Researcher: What surface does the antibody cover on this target, a DUF5615 domain-containing protein from Bacteroidota?

The target is MKVLLDENIDIRFRNAFDNTGHEVFTVRYMGWNGIKNGQLLRLMQQEAFDVLIAVDKNLPYQQNADTLPVSVLILDVRKNVLTQLQLFVPLILERLANDLPKEMATLRIA

The starting Fv is VH: EVQLVQSGPELKKPGASVKVSCKASGYIFDFYIINWVRQAPGQGLEWMGWIRSFDSEFTYADDFKGRFVFSLDTSVSTAYLQISSLKAEDTAVYYCERRPAHFNWGQGTLVTVSS VL: DIQVTQSPSSLSASVGDRVTITCITSTDTFAMFNWYQQKPGKVPKLLISGSKSLQPGVPSRFSGSGSGTDFTLTISSLQPEDVATYYCLQLYDELLTFGQGTKVEIK

Co-folded model of the target and the binder:
């Protein structure tokens, strides 16, 4: 899948997806820093991205749509730091191995 | 399809100014970075800087701060590079490029500066 | 500024040879790294984005690899139409840096 890591995810997190078969890009690489989420998703669709990975739990409340242009995975991290983000890698990869509906989903570690 | 069409070649004398245009089509102009890249005859590629419209962000490489000015006209989806006080060493092909690049380079504009 | 060292500056190889071009950066670029091809008298063309993503229409004999600071462009079987100068670009820093270029020729 073609994956975008949201602006506030530690850029080092991209390296966790090396050799997974997925194309993983950052907002910084795309030059899309500061673009609001609604417009960001449209740009992602235009560039044929499959999914946005984000950490902001309030993102779903900022979107007013039943169907999104791309899938969105929200990581329910305790702290937005690399070591906590890395714990989600197996769960992210499991979701990317299956069809993703074009909607927001929150990922949690029990 | 994404296209970047640049203005034609320019022949200038030292001390003059030039304005190179780069007209874009096939995408949402405001939200993509336009890079400017220089290539002097027989030399490699040099990144000059970038500009983007929606938040008025830009960056110039150190060697291009001063006489080089990027601008945009979003009403016609066009980026501009203006070079003032031209020197012979400014002789080069100047490219515009959309970031991230997918075959989205302009065709280049040769600027020749000679006495 | 991130330093980028591209090697070799030029090479000569026979048709069918495996060709390898290397770029080394002064710091990790987190796959924010591109490869470009410039044929004589032509505009540069993006071959590989994000260190290893092959662009549409680019022959499968081209591949990109690398981790950390070492990045490699490989042509598995050199063809006559691959005569060009190849450049890498780091896009991690605010200030972007091209490699110096590698001129590839046929023996």
């Amino acid at each position: 899948m073609k994956v975008l890591l949201d602006e506030n995810i530690d850029i080092r997190f991209r390296n966790a997806f090396d050799n997974t078969g997925h194309e993983v890009f950052t907002v910084r690489y795309m030059g899309w820093n500061g673009i609001k989420n609604g417009q960001l998703l449209r740009l992602m669709q235009q560039e044929a991205f499959d999914v946005l990975i984000a950490v902001d739990k309030n993102l779903p409340y900022q979107q007013n749509a039943d169907t999104l242009p791309v899938s969105v995975l929200i990581l329910d991290v305790r702290k937005n730091v690399l070591t906590q983000l890395q714990l989600f890698v197996p769960l992210i990869l499991e979701r990317l191995a299956n069809d993703l509906p074009k909607e927001m989903a929150t990922l949690r570690i029990a | 399809e994404v296209q970047l069409v640049q203005s034609g070649p320019e022949l200038k004398k030292p001390g003059a100014s030039v304005k190179v245009s780069c007209k874009a089509s096939g995408y949402i102009f405001d939200f993509y970075i336009i890079n400017w890249v220089r290539q002097a005859p027989g030399q490699g590629l040099e990144w000059m800087g970038w500009i983007r419209s929606f938040d008025s962000e830009f960056t110039y490489a150190d060697d291009f701060k001063g006489r080089f000015v990027f601008s945009l006209d979003t009403s016609v989806s066009t980026a501009y590079l203006q070079i003032s006080s031209l020197k012979a060493e400014d002789t080069a092909v100047y490219y515009c490029e959309r970031r991230p690049a997918h075959f989205n380079w302009g065709q280049g504009t040769l600027v020749t500066v000679s006495s | 500024d991130i330093q980028v060292t591209q090697s070799p500056s030029s090479l000569s190889a026979s048709v069918g040879d495996r060709v390898t071009i290397t770029c080394i950066t002064s710091t990790d670029t987190f796959a924010m790294f591109n490869w470009y091809q410039q044929k004589p008298g032509k505009v540069p063309k993006l071959l590989i984005s994000g260190s290893k993503s092959l662009q549409p229409g680019v022959p499968s004999r081209f591949s990109g690899s690398g981790s950390g600071t070492d990045f490699t462009l490989t042509i598995s079987s050199l063809q006559p139409e691959d005569v060009a100068t190849y450049y890498c670009l780091q896009l991690y820093d605010e200030l972007l840096t091209f490699g110096q270029g590698t001129k590839v020729e046929i023996k």

Modeller: It covers a patch of helices, loops and strand. Numbering sequentially along each chain, target Tyr29 sits among the VL loops and CDR-H3, while CDR-H1 lies against target Trp32, Ile35, Leu43 and Glu47. All structures and outcomes here are a model's predictions, likely but untested by experiment.

Researcher: What happens with VH Ile28 to Ser, Phe31 to His and Phe54 to Thr, plus VL Ser49 to Val?

Modeller: Predicted affinity falls, and the mutant has no reliable pose. In the parent, both phenylalanines rest on target Ile35, so more polar replacements probably weaken a hydrophobic patch.

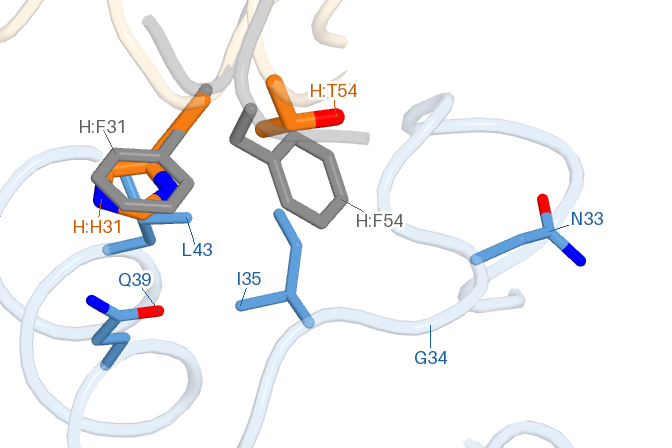
VH Phe31 to His and Phe54 to Thr near target Ile35 and Leu43, with old side chains gray, new ones orange and target residues blue. Only one of the repeated predictions is pictured each time, with dashes for its possible hydrogen bonds; only those that persist from model to model count as bonds in the text.

Researcher: And VH Tyr27 to Val, Ile28 to Val and Arg52 to Tyr, with VL Tyr92 to Trp?

Modeller: That is a far poorer predicted binder, with no dependable placement. VH Arg52 in CDR-H2 normally hydrogen-bonds to the backbone of target Gly31 and Asn33, which tyrosine may not reproduce.

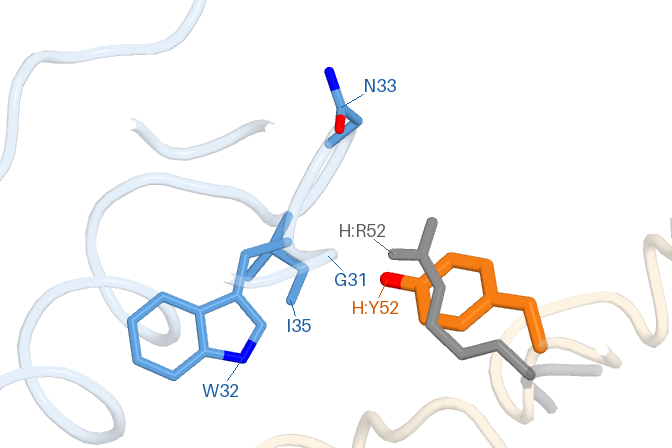
VH Arg52 to Tyr, overlaid on the parent's pose, near target Gly31 and Asn33.

Researcher: What about VH Arg52 to Leu, with VL Ser49 to Pro and Ser53 to Gly?

Modeller: These are predicted to destabilize the complex severely, leaving its geometry uncertain. Leucine's side chain cannot hydrogen-bond, and glycine lacks the hydroxyl that VL Ser53 offers target Glu23.

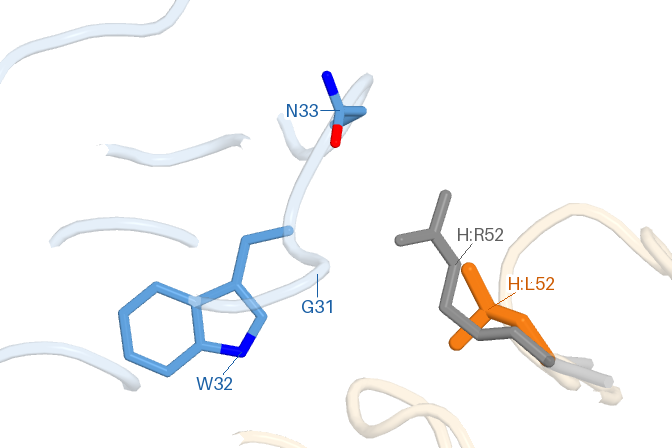
VH Arg52 to Leu near target Gly31, Trp32 and Asn33.

Researcher: Suppose VH Ile28 goes to Gln and Arg52 to His, and VL Met32 to Gln and Tyr92 to His?

Modeller: Predicted affinity falls steeply, again without a trustworthy pose. The parent's VL Met32 and Tyr92 lie against target Arg28, Tyr29 and Ile11 between them, where polar substitutes may fit badly.

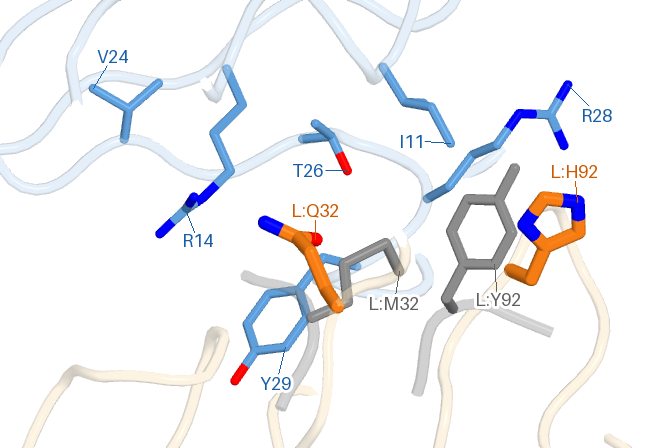
VL Met32 to Gln and Tyr92 to His near target Ile11, Arg28 and Tyr29.

Researcher: How about VH Ile33 to Ser, with VL Ala31 to Glu, Ser53 to Asn and Asp93 to Glu?

Modeller: The set is predicted to diminish binding. VL Ala31 touches target Arg14, which might welcome an acid, but no clear pose emerges to explain the result.

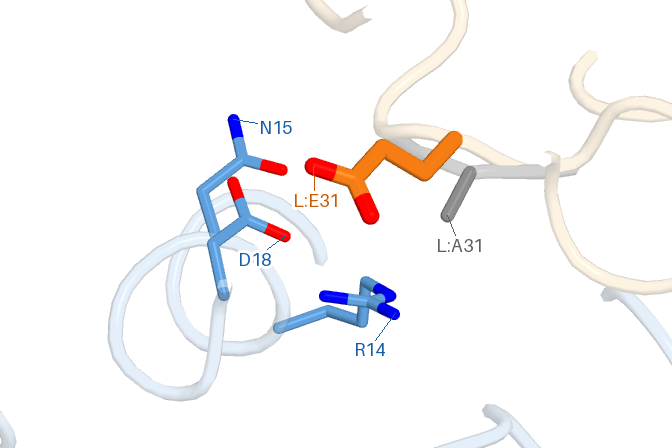
VL Ala31 to Glu, overlaid on the parent's pose, near target Arg14 and Asp18.

Researcher: What of VH Tyr32 to Phe and Arg98 to Asn, with VL Tyr92 to Leu?

Modeller: Predicted affinity rises, and this becomes the parent. The contacts don't explain why: both VH positions lose their bonds to target Glu47, and VL Leu92 retains only the backbone hydrogen bond to target Arg28. VH Tyr27 does gain contact with target Gln46.

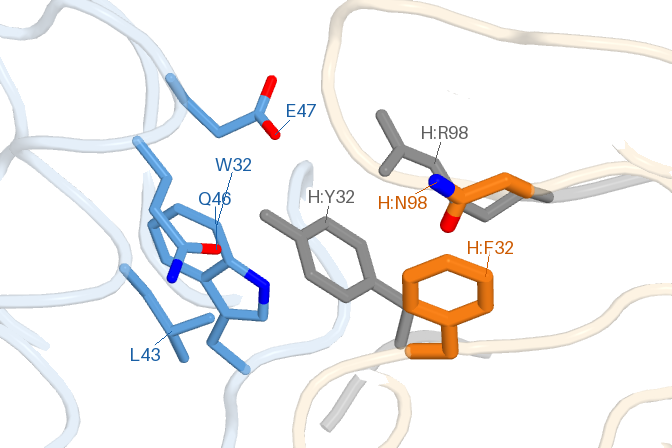
VH Tyr32 to Phe and Arg98 to Asn near target Trp32, Leu43 and Glu47.

Researcher: Then VH Phe54 to Tyr and Asn98 to Arg, with VL Ala31 to Gln?

Modeller: This mutant is a poorer predicted binder. VH Arg98 regains its salt bridge to target Glu47, and VH Tyr54 bonds to the backbone of target Lys36. However, VL Asn34 stops packing against target Tyr29 and VL Gly50 loses its bond there, which may outweigh those gains.

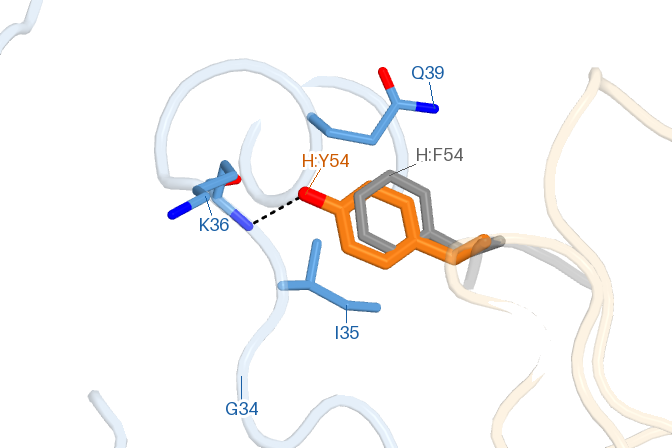
VH Phe54 to Tyr near target Ile35, Lys36 and Gln39.

Researcher: And VH Asn98 to Arg, Pro100 to Ser and Ala101 to Thr, all in CDR-H3?

Modeller: Together they are predicted to stabilize the complex, and all are kept. The pose shifts, with VH Arg98 and Ser100 both bonding to target Glu47. Where alanine made little contact, VH Thr101 hydrogen-bonds to target Lys2 and nestles against Phe25, Met30 and Phe49. Its hydroxyl and methyl seem suited to that mixed site.

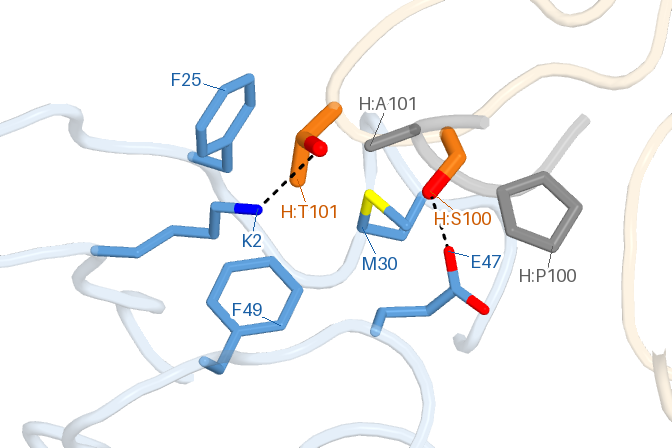
VH Ala101 to Thr and Pro100 to Ser near target Lys2, Phe25, Met30, Glu47 and Phe49.

Researcher: What about VH Ile33 to Arg, with VL Met32 to Glu and Ser53 to Ile?

Modeller: Predicted affinity falls. VL Ile53 gains contact with target Glu23, but VL Glu32 gives up methionine's contact with target Arg14, despite their opposite charges. VH Arg99 and Ser100 also loosen their hold on target Tyr29, a possible cause.

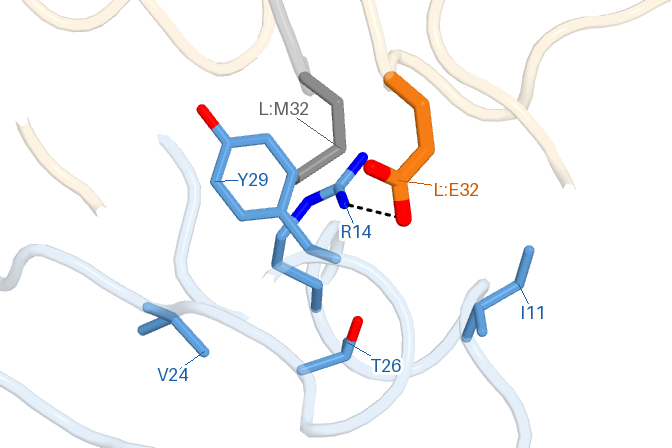
VL Met32 to Glu near target Arg14 and Tyr29.

Researcher: How do VH Tyr27 to Phe, Phe32 to Tyr and Arg99 to His fare?

Modeller: They are predicted to diminish binding. The restored hydroxyl of VH Tyr32 reaches target Glu47, but VH Ser100 loses its bonds to target Glu47 and Tyr29. VH His99 keeps arginine's backbone bond while its packing moves from target Tyr29 to Met30. The exchange appears unfavorable overall.

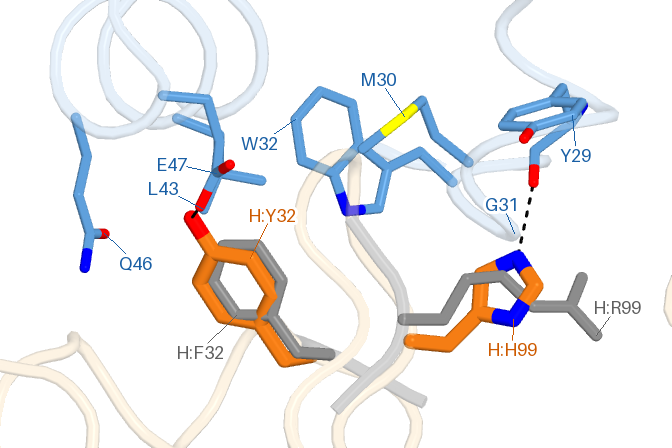
VH Phe32 to Tyr and Arg99 to His near target Tyr29, Met30 and Glu47.

Researcher: And VH Phe31 to Tyr and His102 to Arg, with VL Ser53 to Ile and Leu92 to Tyr?

Modeller: The combination is predicted to boost binding and becomes the parent. VH Tyr31 preserves phenylalanine's contacts, while VH Arg102 forms a new salt bridge with target Glu23, despite the like charge of target Lys2 nearby. VL Ile53 covers target Glu23 and Phe25, and VL Tyr92 re-engages target Arg28. No single mutation can take the credit.

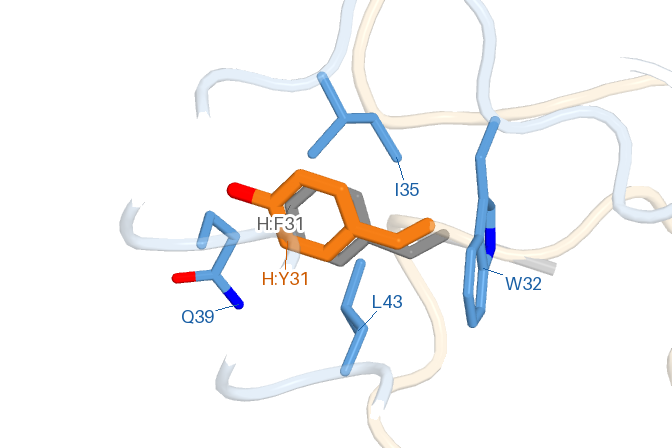
VH Phe31 to Tyr near target Trp32, Ile35, Gln39 and Leu43.

Researcher: What about VH Arg52 to Asn and Ser100 to Pro, with VL Gly50 to Asn and Tyr92 to Gly?

Modeller: Predicted affinity falls sharply, and no convincing pose remains. Glycine removes the VL ring lying on target Ile11 and Arg28. VL Gly50 bonds to target Arg14 through its backbone, so a side chain might crowd that approach.

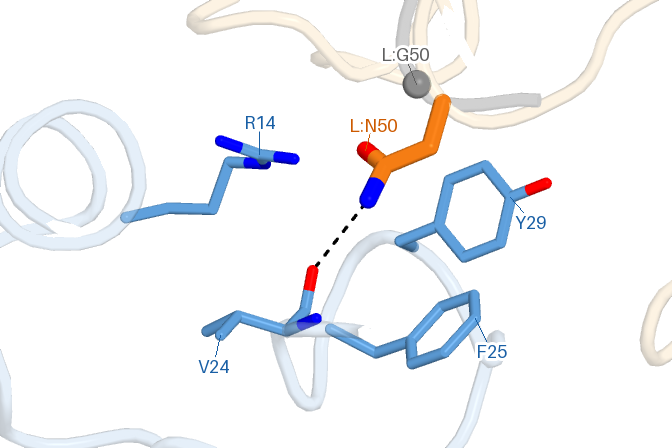
VL Gly50 to Asn near target Arg14, Phe25 and Tyr29.

Researcher: And VH Tyr27 to Lys, Ile33 to Glu, Thr101 to Val and Phe103 to Leu?

Modeller: These are predicted to destabilize the complex greatly. VH Val101 keeps threonine's hydrophobic neighbours but cannot hydrogen-bond to target Lys2, and VH Leu103 loses phenylalanine's contact with target Tyr29. Both losses plausibly contribute.

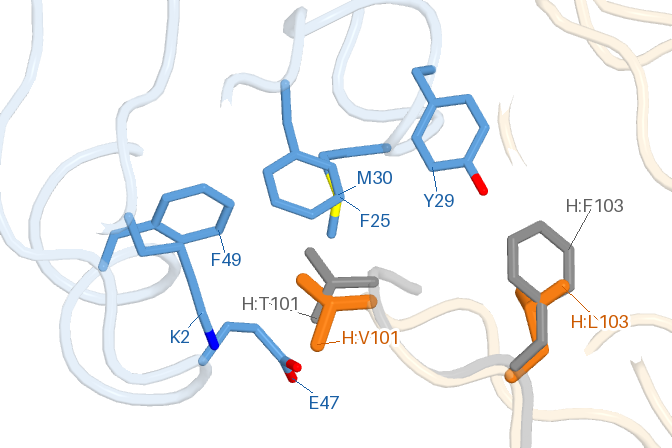
VH Thr101 to Val and Phe103 to Leu near target Lys2, Phe25 and Tyr29.

Researcher: How about VH Phe32 to Asn and Phe103 to Gln, with VL Asn34 to Thr?

Modeller: That gives a much poorer predicted binder. VH Asn32 abandons the ring's contacts with target Trp32 and Leu43. VH Gln103 hydrogen-bonds to target Tyr29, but VL Thr34 no longer does. Losing both aromatic rings probably costs too much packing.

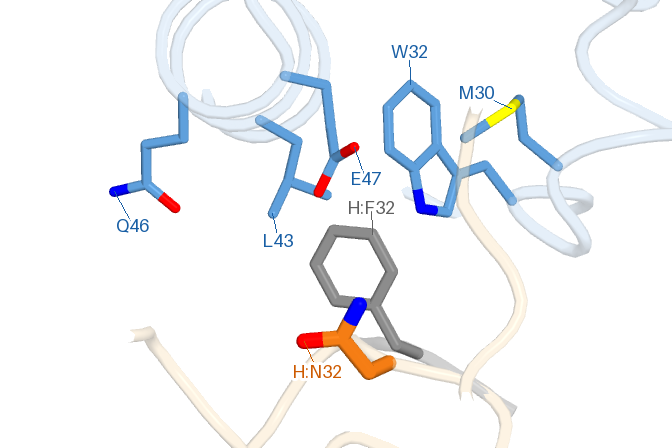
VH Phe32 to Asn near target Trp32, Leu43 and Glu47.

Researcher: What happens with VH Tyr31 to Ser and Arg52 to Lys, plus VL Phe30 to Val?

Modeller: They are predicted to diminish binding markedly. VH Ser31 no longer reaches target Ile35 or Gln39, and VL Val30 leaves target Ile11 and Arg12. VH Lys52 loses the bond to target Gly31, suggesting that charge alone cannot replace arginine.

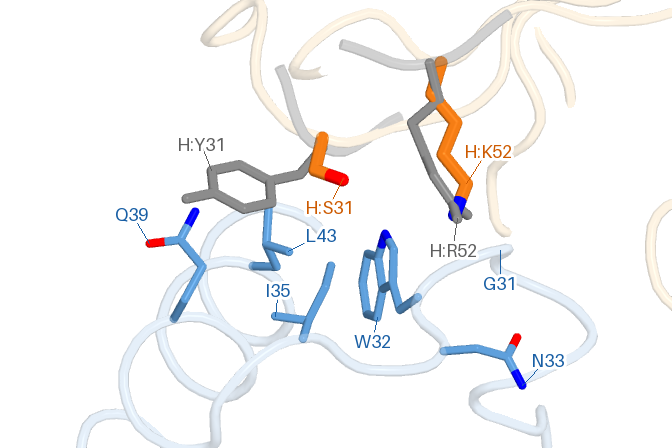
VH Tyr31 to Ser and Arg52 to Lys near target Gly31, Ile35 and Gln39.

Researcher: And VH Ile28 to His, Ile33 to Ser, Arg52 to Met and Arg99 to Tyr?

Modeller: Predicted affinity falls a long way. VH His28 keeps isoleucine's contacts, but VH Met52 cannot bond to target Gly31. VH Tyr99 retains the backbone bond to target Tyr29 while losing that to Arg28. Arginine's branched tip probably suits these backbone sites better.

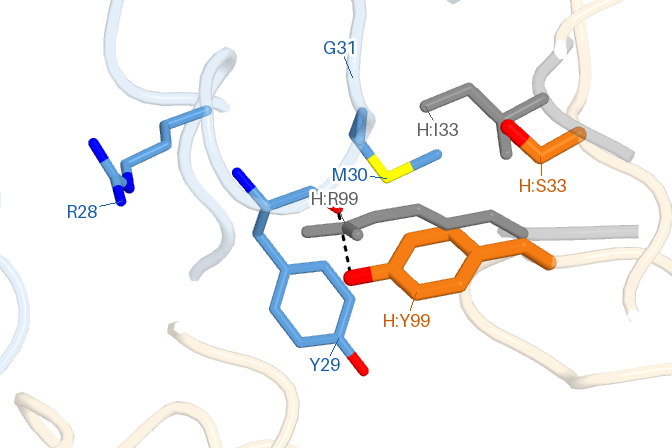
VH Arg99 to Tyr and Ile33 to Ser near target Arg28, Tyr29, Met30 and Gly31.

Researcher: Which design is best overall?

Modeller: The one carrying VH Tyr31, Phe32, Ser100, Thr101 and Arg102 with VL Ile53. It is a far better predicted binder than the start, with a confidently modelled interface.

Its sequence is VH: EVQLVQSGPELKKPGASVKVSCKASGYIFDYFIINWVRQAPGQGLEWMGWIRSFDSEFTYADDFKGRFVFSLDTSVSTAYLQISSLKAEDTAVYYCERRSTRFNWGQGTLVTVSS VL: DIQVTQSPSSLSASVGDRVTITCITSTDTFAMFNWYQQKPGKVPKLLISGSKILQPGVPSRFSGSGSGTDFTLTISSLQPEDVATYYCLQLYDELLTFGQGTKVEIK

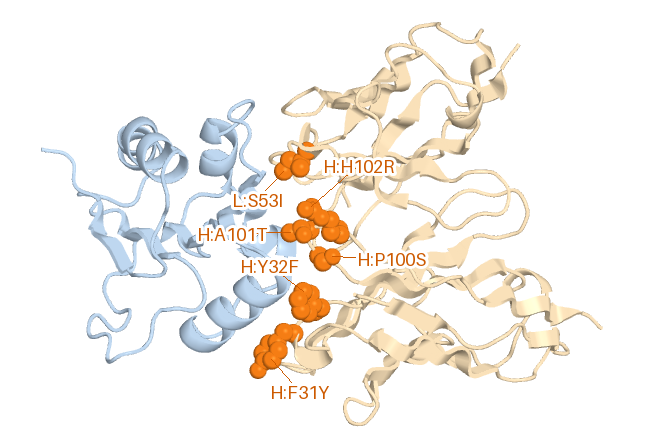
The final complex, with the target pale blue, the binder pale orange and side chains differing from the start as orange spheres.

Researcher: So what does this target want from a binder?

Modeller: The predictions favor aromatic rings at VH 31 and 32 over target Ile35, Trp32 and Leu43, and at VL 30 and 92 around target Ile11. They favor enclosing target Tyr29 with VH Phe103 and VL Met32, Asn34 and Leu91. VH Thr101 suits the partly polar site by target Lys2, and VL Ile53 covers target Phe25.

Arginines at VH 52 and 99 bond to the target's backbone, while those at VH 98 and 102 pair with target Glu47 and Glu23. Every mutant replacing VH Arg52 is predicted to bind far worse, though none changes it alone. The predictions argue against that replacement, against trading interface rings for small or polar side chains, and against gaining a bond while loosening the hold on target Tyr29.